# Antibody Fv design against a Tremellomycetes SUMO

The starting design was an antibody Fv set against an acidic, loop-rich face of small ubiquitin-related modifier 1 from Tremellomycetes.

Target sequence: MSDAGSPSNAAETKPKADDNTLNIKIRATDGSEVFFKIKKTTKLNKLKNAYADRVGQDPGAIRLLFDGQRILDNATADDLDMEDGDVVDVLLEPQEAIVTRWQIVSSAVLLAS

Starting design: VH: EVQLVESGGGLVQPGGSLRLSCAASGFTLSSYHISWVRQAPGKGLEWVSVIGRRGSTNYADSVKGRFTISRHNSKNTLYLQMNSLRAEDTAVYYCARPGRKDQVWGQGTTVTVSS VL: DIVMTQSPSFLSASVGDRVTITCRASQGVERIFFAWYQQKPGKAPKLLIYAASNLASGVPSRFSGSGSGTEFTLTISSLQPEDFATYYCQQRNFNFIRTFGQGTKLEIK

Structure prediction before any mutation:
């Protein structure tokens, strides 16, 4: 009679990939949402770049916020203790430094409307 | 149901050794950073040690060189090996998954170091 | 090493009072790694505030947290009988090393 318990230890043979991944929701100010599955070790700059690419935005034109705080590009989800289903907000970067004098006038009128 | 249960506490002489266990259910220990936190009678909370998802470890200076945190993945169990015990190690020892907002704490196990 | 010092260490107050507990860190800490805990006798600590100012699930809105850098506060706007407990501030670093303050014991008159 063989020792029948050995093939039943599947949990010992390989770490589950899902244990190292998170489902993250990125939420824009217009209420749109994009879902990503990322590794906990992924740099969040990579998430920013992937989001920007999917929605057709320049990565330098957006910022990501987590718990109301700007995410440092070199931080990982693991560094921030992100949990499955967590929400990351996306906002546009301010564009004040490149506005010319007559563009400033035009921009002020547009922002007031 | 997500749960951590500590065991292995007891009375031990100074200089002795003791191994604490922490059994997890409802989640996989190796997917999280897991810590030991202790509390001496009538005193505050003291972080003791952490084991990371990939097995990296860190220790409080007060226990470094004497305590060893480890994990047995197939048993889903965390251990704290405590050597060269001192009276100041007398405490309730908590096993915790102290995530940013989703946390699990055990009820603690008591270690008493006394002659 | 970071030292976290709470003030006061002991506080006695009446139901309905506004209570403020201060935590000072010996060096700057990240708000996202800063937390407050409540602990009642014979119980494990309970997370109260995370990321300096966010209420944990199920925590009443009379609790609030604020601060940054080296100084953080926990405020209870209208003290209730169930709020008698010991309160701890806690920070961590990027290596998941944690430091608790020494605690503030709040007793209800």
């Amino acid at each position: 009679m063989s020792d029948a318990g050995s093939p039943s230890n599947a949990a010992e043979t390989k770490p589950k990939a899902d244990d190292n991944t998170l489902n993250i929701k990125i939420r824009a100010t217009d209420g749109s949402e994009v879902f990503f599955k990322i590794k906990k070790t992924t740099k969040l700059n990579k998430l920013k770049n992937a989001y920007a690419d999917r929605v057709g935005q320049d990565p330098g034109a957006i910022r990501l916020l987590f718990d109301g705080q700007r995410i440092l590009d070199n931080a990982t989800a693991d560094d921030l203790d992100m949990e499955d289903g967590d929400v990351v907000d996306v906002l546009l970067e301010p564009q004040e430094a490149i506005v010319t004098r007559w563009q400033i006038v035009s921009s002020a009128v547009l922002l007031a409307s | 149901e997500v749960q951590l249960v500590e065991s292995g506490g007891g009375l031990v002489q100074p200089g002795g050794s003791l191994r604490l266990s922490c059994a997890a259910s409802g989640f996989t220990l190796s997917s999280y950073h897991i810590s030991w936190v202790r509390q001496a009678p009538g005193k505050g909370l003291e972080w003791v040690s952490v084991i990371g998802r990939r097995g990296s470890t860190n220790y409080a200076d007060s226990v470094k060189g004497r305590f060893t945190i480890s994990r047995h993945n197939s048993k889903n169990t965390l251990y704290l090996q405590m050597n060269s015990l001192r009276a100041e190690d007398t405490a309730v020892y908590y096993c915790a998954r102290p995530g940013r907002k989703d946390q699990v704490w055990g009820q603690g196990t008591t270690v008493t170091v006394s002659s | 090493d970071i030292v976290m010092t709470q003030s006061p260490s002991f506080l006695s107050a009446s139901v309905g009072d506004r209570v403020t507990i201060t935590c000072r860190a010996s060096q700057g800490v990240e708000r996202i790694f800063f937390a407050w805990y409540q602990q009642k006798p014979g119980k494990a600590p309970k997370l109260l505030i995370y990321a300096a100012s966010n209420l944990a699930s199920g925590v009443p809105s009379r609790f609030s947290g604020s601060g940054s850098g080296t100084e953080f506060t926990l405020t209870i706007s209208s003290l209730q009988p169930e709020d008698f407990a010991t309160y701890y501030c806690q920070q961590r670093n990027f290596n998941f090393i944690r430091t608790f303050g020494q605690g503030t014991k709040l007793e209800i008159k």

Residues are numbered sequentially along each chain, and binder residues are marked heavy or light. Heavy Arg100 and Lys101 formed salt bridges with the target's Asp86, and Arg100 also reached Asp67. Heavy His33 and Arg53 met target Asp78, at the start of a short helix. The light chain covered the rest of that helix, Asp79 and Leu80, and the adjoining Asp81.

All structures and binding outcomes described here came from computation, not measurement. Each mutant was made from the incumbent, the best design so far, and compared with it.

## The CDR3 loops and the acidic patch

The first mutant combined heavy R100W with light R98V. Arg100 had lain against target Phe66 and Asp67 while bridging to Asp67 and Asp86; Arg98 had only grazed Asp81. Predicted binding was far weaker, and no reliable pose emerged. Losing two positive charges facing an acidic surface was a plausible cause, though their shares could not be separated.

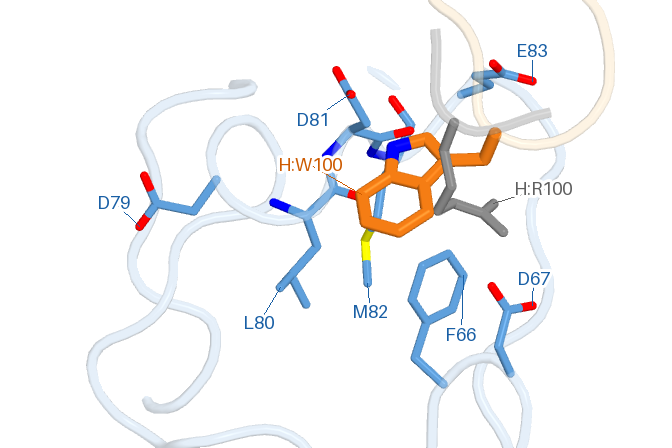
Heavy R100W laid onto the earlier pose near target Phe66, Asp67 and Asp81, with the old side chain gray, the new one orange and target residues blue. The close-ups each come from a single predicted structure, whose polar contacts are dashed; the text goes by what most predictions agree on, which may be fewer bonds.

Heavy P98W came with light F94I. The proline had sat at the fringe of target Asp81, and the phenylalanine against Asp79. This mutant ranked lower and could not be placed with confidence. Tryptophan may have disturbed the base of heavy CDR3, or isoleucine may have covered Asp79 less well.

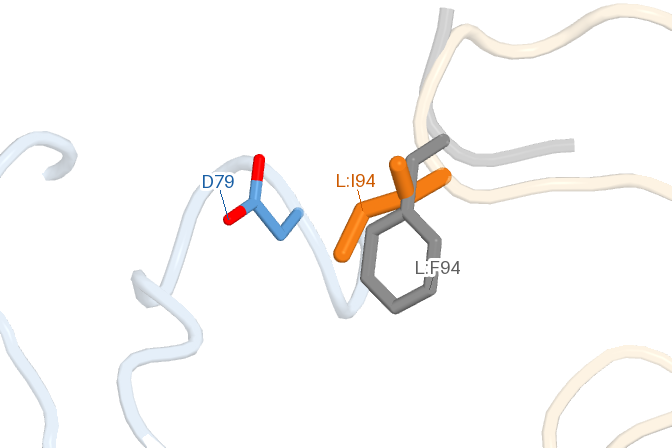
Light F94I beside target Asp79.

Light R92K replaced an arginine that hydrogen-bonded to the backbone of target Asp79 and formed a salt bridge with Asp81. Computed binding went down, leaving the pose uncertain. Since the charge was preserved, arginine's reach and multiple hydrogen-bond donors probably mattered.

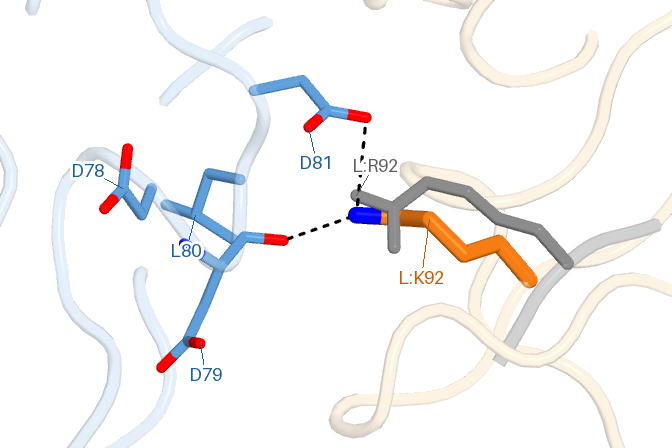
Light R92K with target Asp78 to Asp81.

Heavy G99Q added a side chain where glycine had scarcely met target Asp81. The predicted effect was about neutral. Glutamine rested against Asp81, apparently tolerated without adding much, and the incumbent stayed.

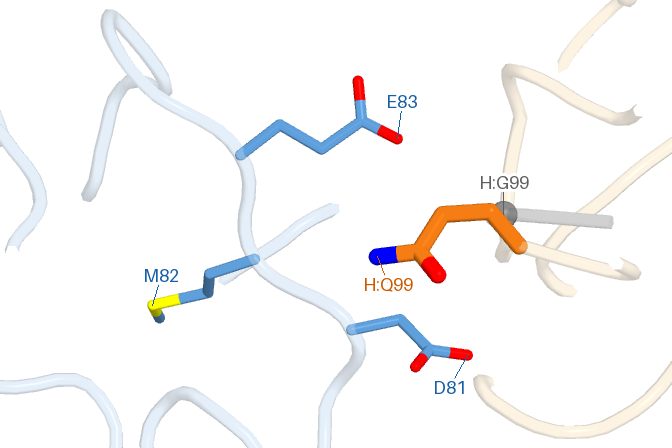
Heavy G99Q near target Asp81, Met82 and Glu83.

In heavy K101I, the lysine paired with target Asp86 became isoleucine. The result was a large predicted loss, with no dependable pose. A hydrocarbon side chain cannot balance a carboxylate, which suggested that this salt bridge was an anchor.

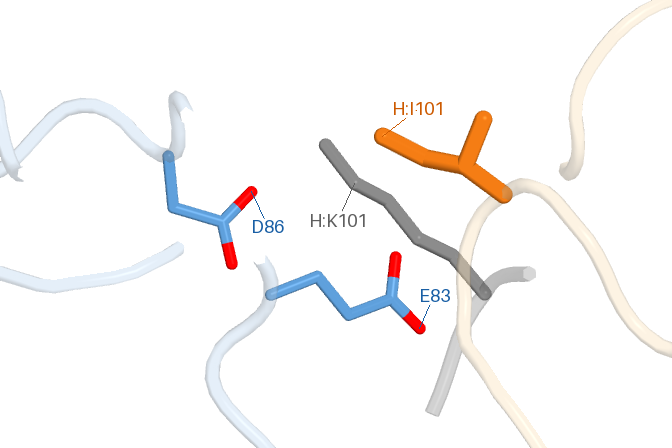
Heavy K101I laid onto the earlier pose by target Glu83 and Asp86.

## The target helix and its flanks

Light F33E changed a ring that lay across target Asp79 and Leu80. The mutant ranked far lower, and its placement was unresolved. Glutamate presumably gave up nonpolar contact with the leucine while bringing negative charge next to an aspartate.

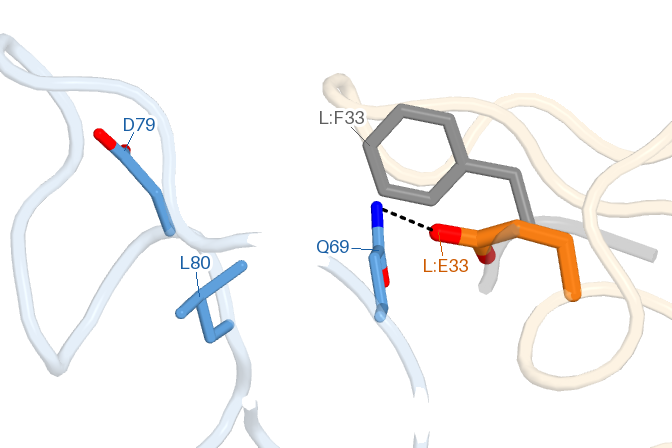
Light F33E among target Gln69, Asp79 and Leu80.

Heavy R53K and R100Y were made together. Arg53 had bridged to target Asp78 while pressing against the like-charged Lys40, and Arg100 had linked Asp67 and Asp86. Computed binding fell sharply, without a trustworthy pose. Tyrosine could not supply those salt bridges, although the lysine may also have contributed.

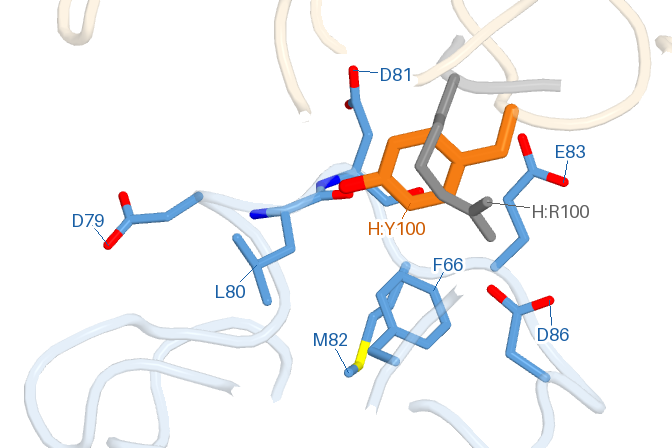
Heavy R100Y laid onto the earlier pose near target Phe66, Asp81 and Asp86.

Another mutant paired heavy R100K, at the same double salt bridge, with light F94Y, at the ring touching target Asp79. Conservative as both were, predicted binding was much weaker and no convincing pose was found. Lysine may have been unable to span two aspartates, but the added hydroxyl could not be ruled out.

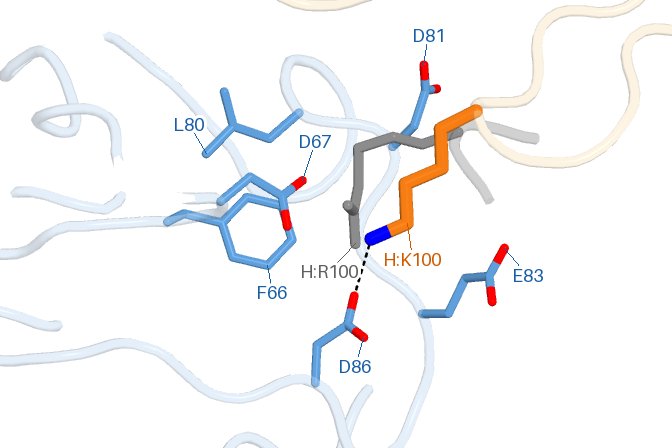
Heavy R100K with target Phe66, Asp67 and Asp86.

Heavy R53Y exchanged the arginine between target Lys40 and Asp78 for an uncharged ring. Predicted binding was stronger. Tyrosine lay against both residues, the backbone of heavy Arg100 gained a hydrogen bond to Asp81, and light Ala51 met Asp67. Relieving repulsion from Lys40 while keeping the packing seemed to outweigh the lost salt bridge. This mutant became the incumbent.

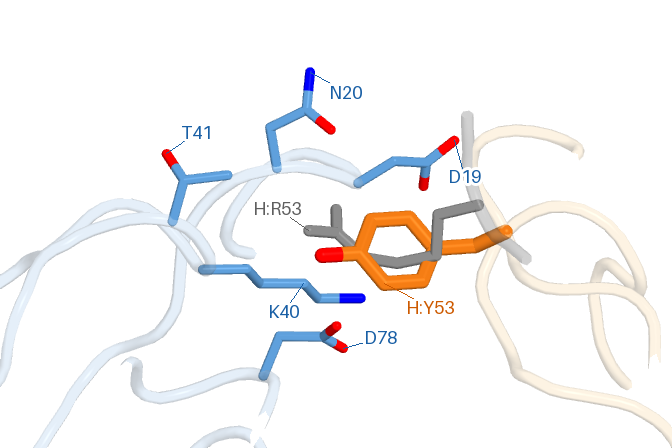
Heavy R53Y with target Lys40, Thr41 and Asp78.

## The CDR1 loops and the rim

Light F33D and N54D replaced the ring over target Asp79 and Leu80 and an asparagine in marginal contact with Asp67. The predicted effect was strongly negative, and no pose was credible. Both added acid near target aspartates, and the first echoed F33E, though neither was tested alone.

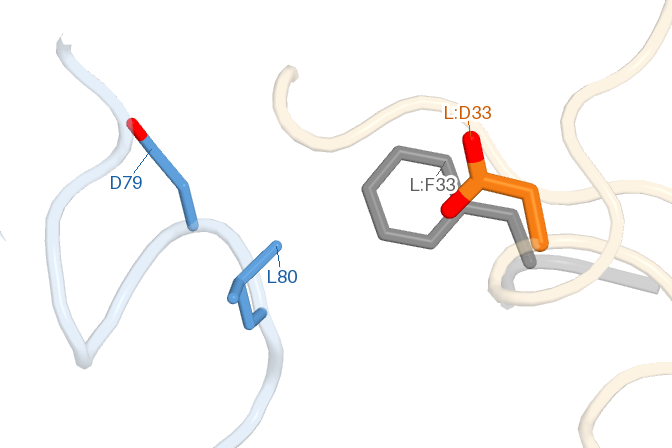
Light F33D laid onto the earlier pose over target Asp79 and Leu80.

Heavy S31Q lengthened a residue whose backbone hydrogen-bonded to target Lys40. Computed binding was essentially unchanged. Glutamine kept that bond and added one to Asp19, perhaps too exposed to water to be worth much. It was not carried forward.

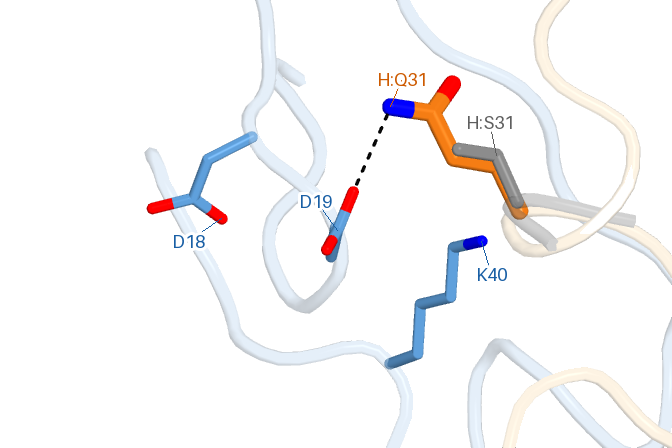
Heavy S31Q near target Asp18, Asp19 and Lys40.

Heavy S30D was combined with light R31N. The serine had no lasting target contact, while the arginine leaned on target Gln69. Together they gave a predicted gain and formed the new incumbent. Asp30 still made no stable contact, Asn31 stayed against Gln69, and light Ile32 now reached it too. The shorter side chain may have let the loop settle closer, but neither substitution could be credited separately.

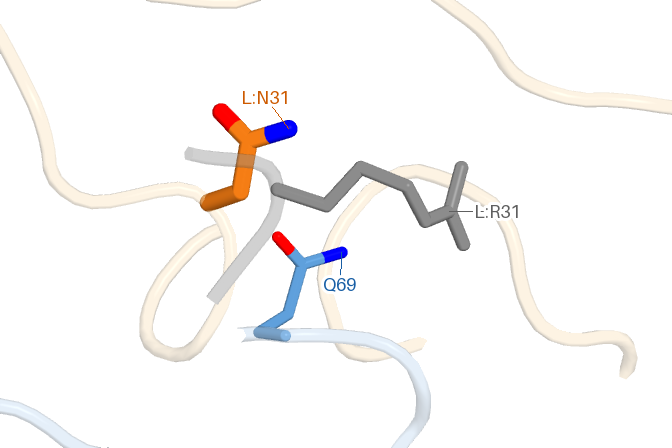
Light R31N beside target Gln69.

Light E30G removed a side chain that rested on target Leu72. The mutant ranked lower. Glycine lost that contact, light Ile32 left Gln69, and target Asp67 lost its packing with heavy Arg100 and its backbone bond to light Asn54. Despite a new salt bridge from heavy Asp30 to target Lys16, a more flexible light CDR1 probably loosened the fit.

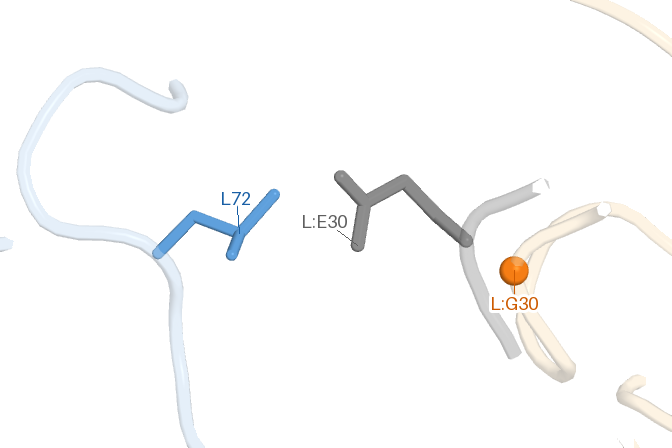
Light E30G beside target Leu72.

## Around target Asp81, Asp86 and Asp67

Light F96R replaced a ring that sat against target Asp81. Computed binding went up. Arginine formed salt bridges with Asp78 and Asp81 and hydrogen-bonded to the Asp78 backbone. Light Arg92 regained its bridge to Asp81, while the backbone of heavy Arg100 lost its bond there. A cation evidently suited these clustered carboxylates better than a ring, and the mutant took over as incumbent.

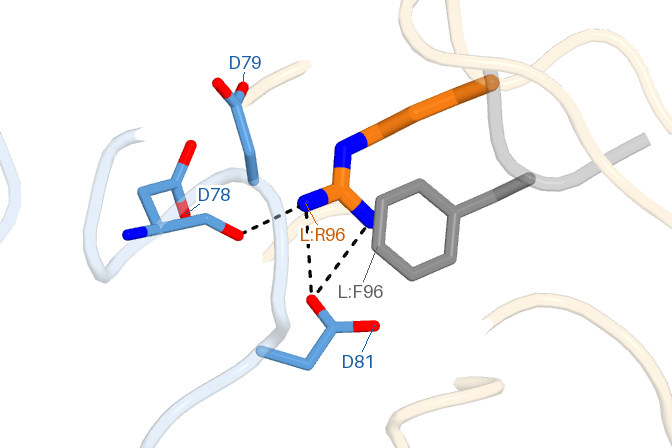
Light F96R with target Asp78, Asp79 and Asp81.

Heavy R100I was made with light A51S. Besides packing and bridging as before, Arg100 had bonded to the backbone of target Asp81; Ala51 had touched Asp67 and hydrogen-bonded through its backbone to Gln69. A large predicted loss followed, with no secure pose. Removing the arginine's polar network was the likelier cause, though serine's part was unknown.

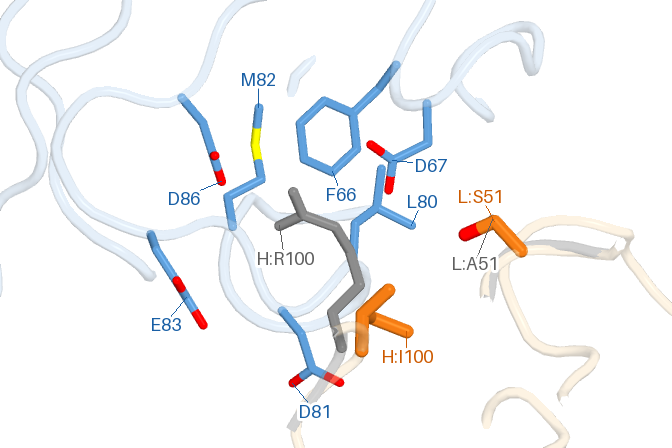
Heavy R100I and light A51S laid onto the earlier pose near target Phe66, Asp67, Asp81 and Asp86.

Heavy K101W put an aromatic residue in place of the lysine bridging to target Asp86. It ranked far lower. Tryptophan hardly reached Asp86, the pose moved, and light Ala51 came away from Asp67. As with isoleucine, the missing charge was the probable reason.

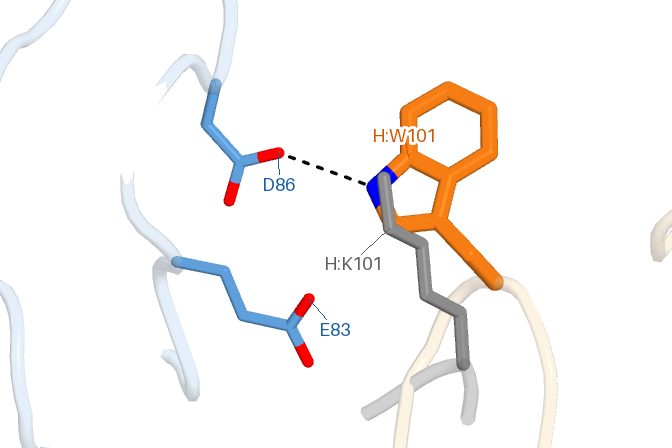
Heavy K101W near target Glu83 and Asp86.

Light A51W enlarged the alanine next to target Asp67 and Gln69. Predicted binding was weaker. Tryptophan lay against Phe66, Gln69 and Leu80, and light Tyr50 and Asn54 gained hydrogen bonds, but the pose shifted. Light Glu30, Asn31 and Ile32 lost contacts with target Leu72, Gln69 and Phe66, respectively, suggesting that the bulk displaced light CDR1.

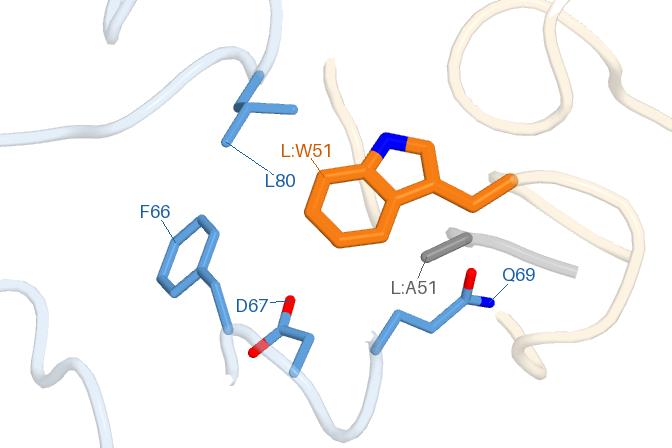
Light A51W among target Phe66, Asp67, Gln69 and Leu80.

## The whole interface

The best design carried heavy S30D and R53Y with light R31N and F96R. Its predicted binding was far stronger than the starting design's, and its modelled interface was moderately confident.

Final design: VH: EVQLVESGGGLVQPGGSLRLSCAASGFTLDSYHISWVRQAPGKGLEWVSVIGYRGSTNYADSVKGRFTISRHNSKNTLYLQMNSLRAEDTAVYYCARPGRKDQVWGQGTTVTVSS VL: DIVMTQSPSFLSASVGDRVTITCRASQGVENIFFAWYQQKPGKAPKLLIYAASNLASGVPSRFSGSGSGTEFTLTISSLQPEDFATYYCQQRNFNRIRTFGQGTKLEIK

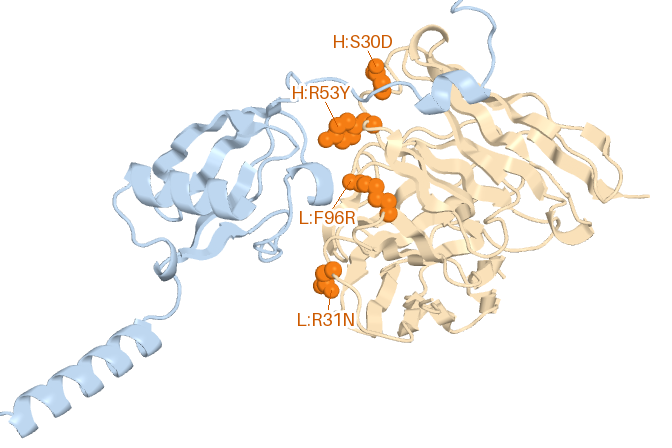
The final complex, with the target pale blue, the binder pale orange and side chains that differ from the start as orange spheres.

The predictions favored positive side chains aimed at the target's aspartates: heavy Lys101 at Asp86, light Arg92 at Asp81, and light Arg96 between Asp78 and Asp81. Heavy Arg100 at Asp67 and Asp86 also appeared central, although it was only ever replaced alongside another substitution. Beside target Lys40, tyrosine was preferred to arginine at heavy 53.

Packing completed the site, with light Phe33 on target Leu80, light Glu30 on Leu72, and a small residue at light 51 that left room for light CDR1. The predictions argued against acid at light 33, hydrophobic replacements for heavy Lys101, and treating lysine as equivalent to arginine. Extra contacts from heavy 31 and 99 brought no clear computed benefit.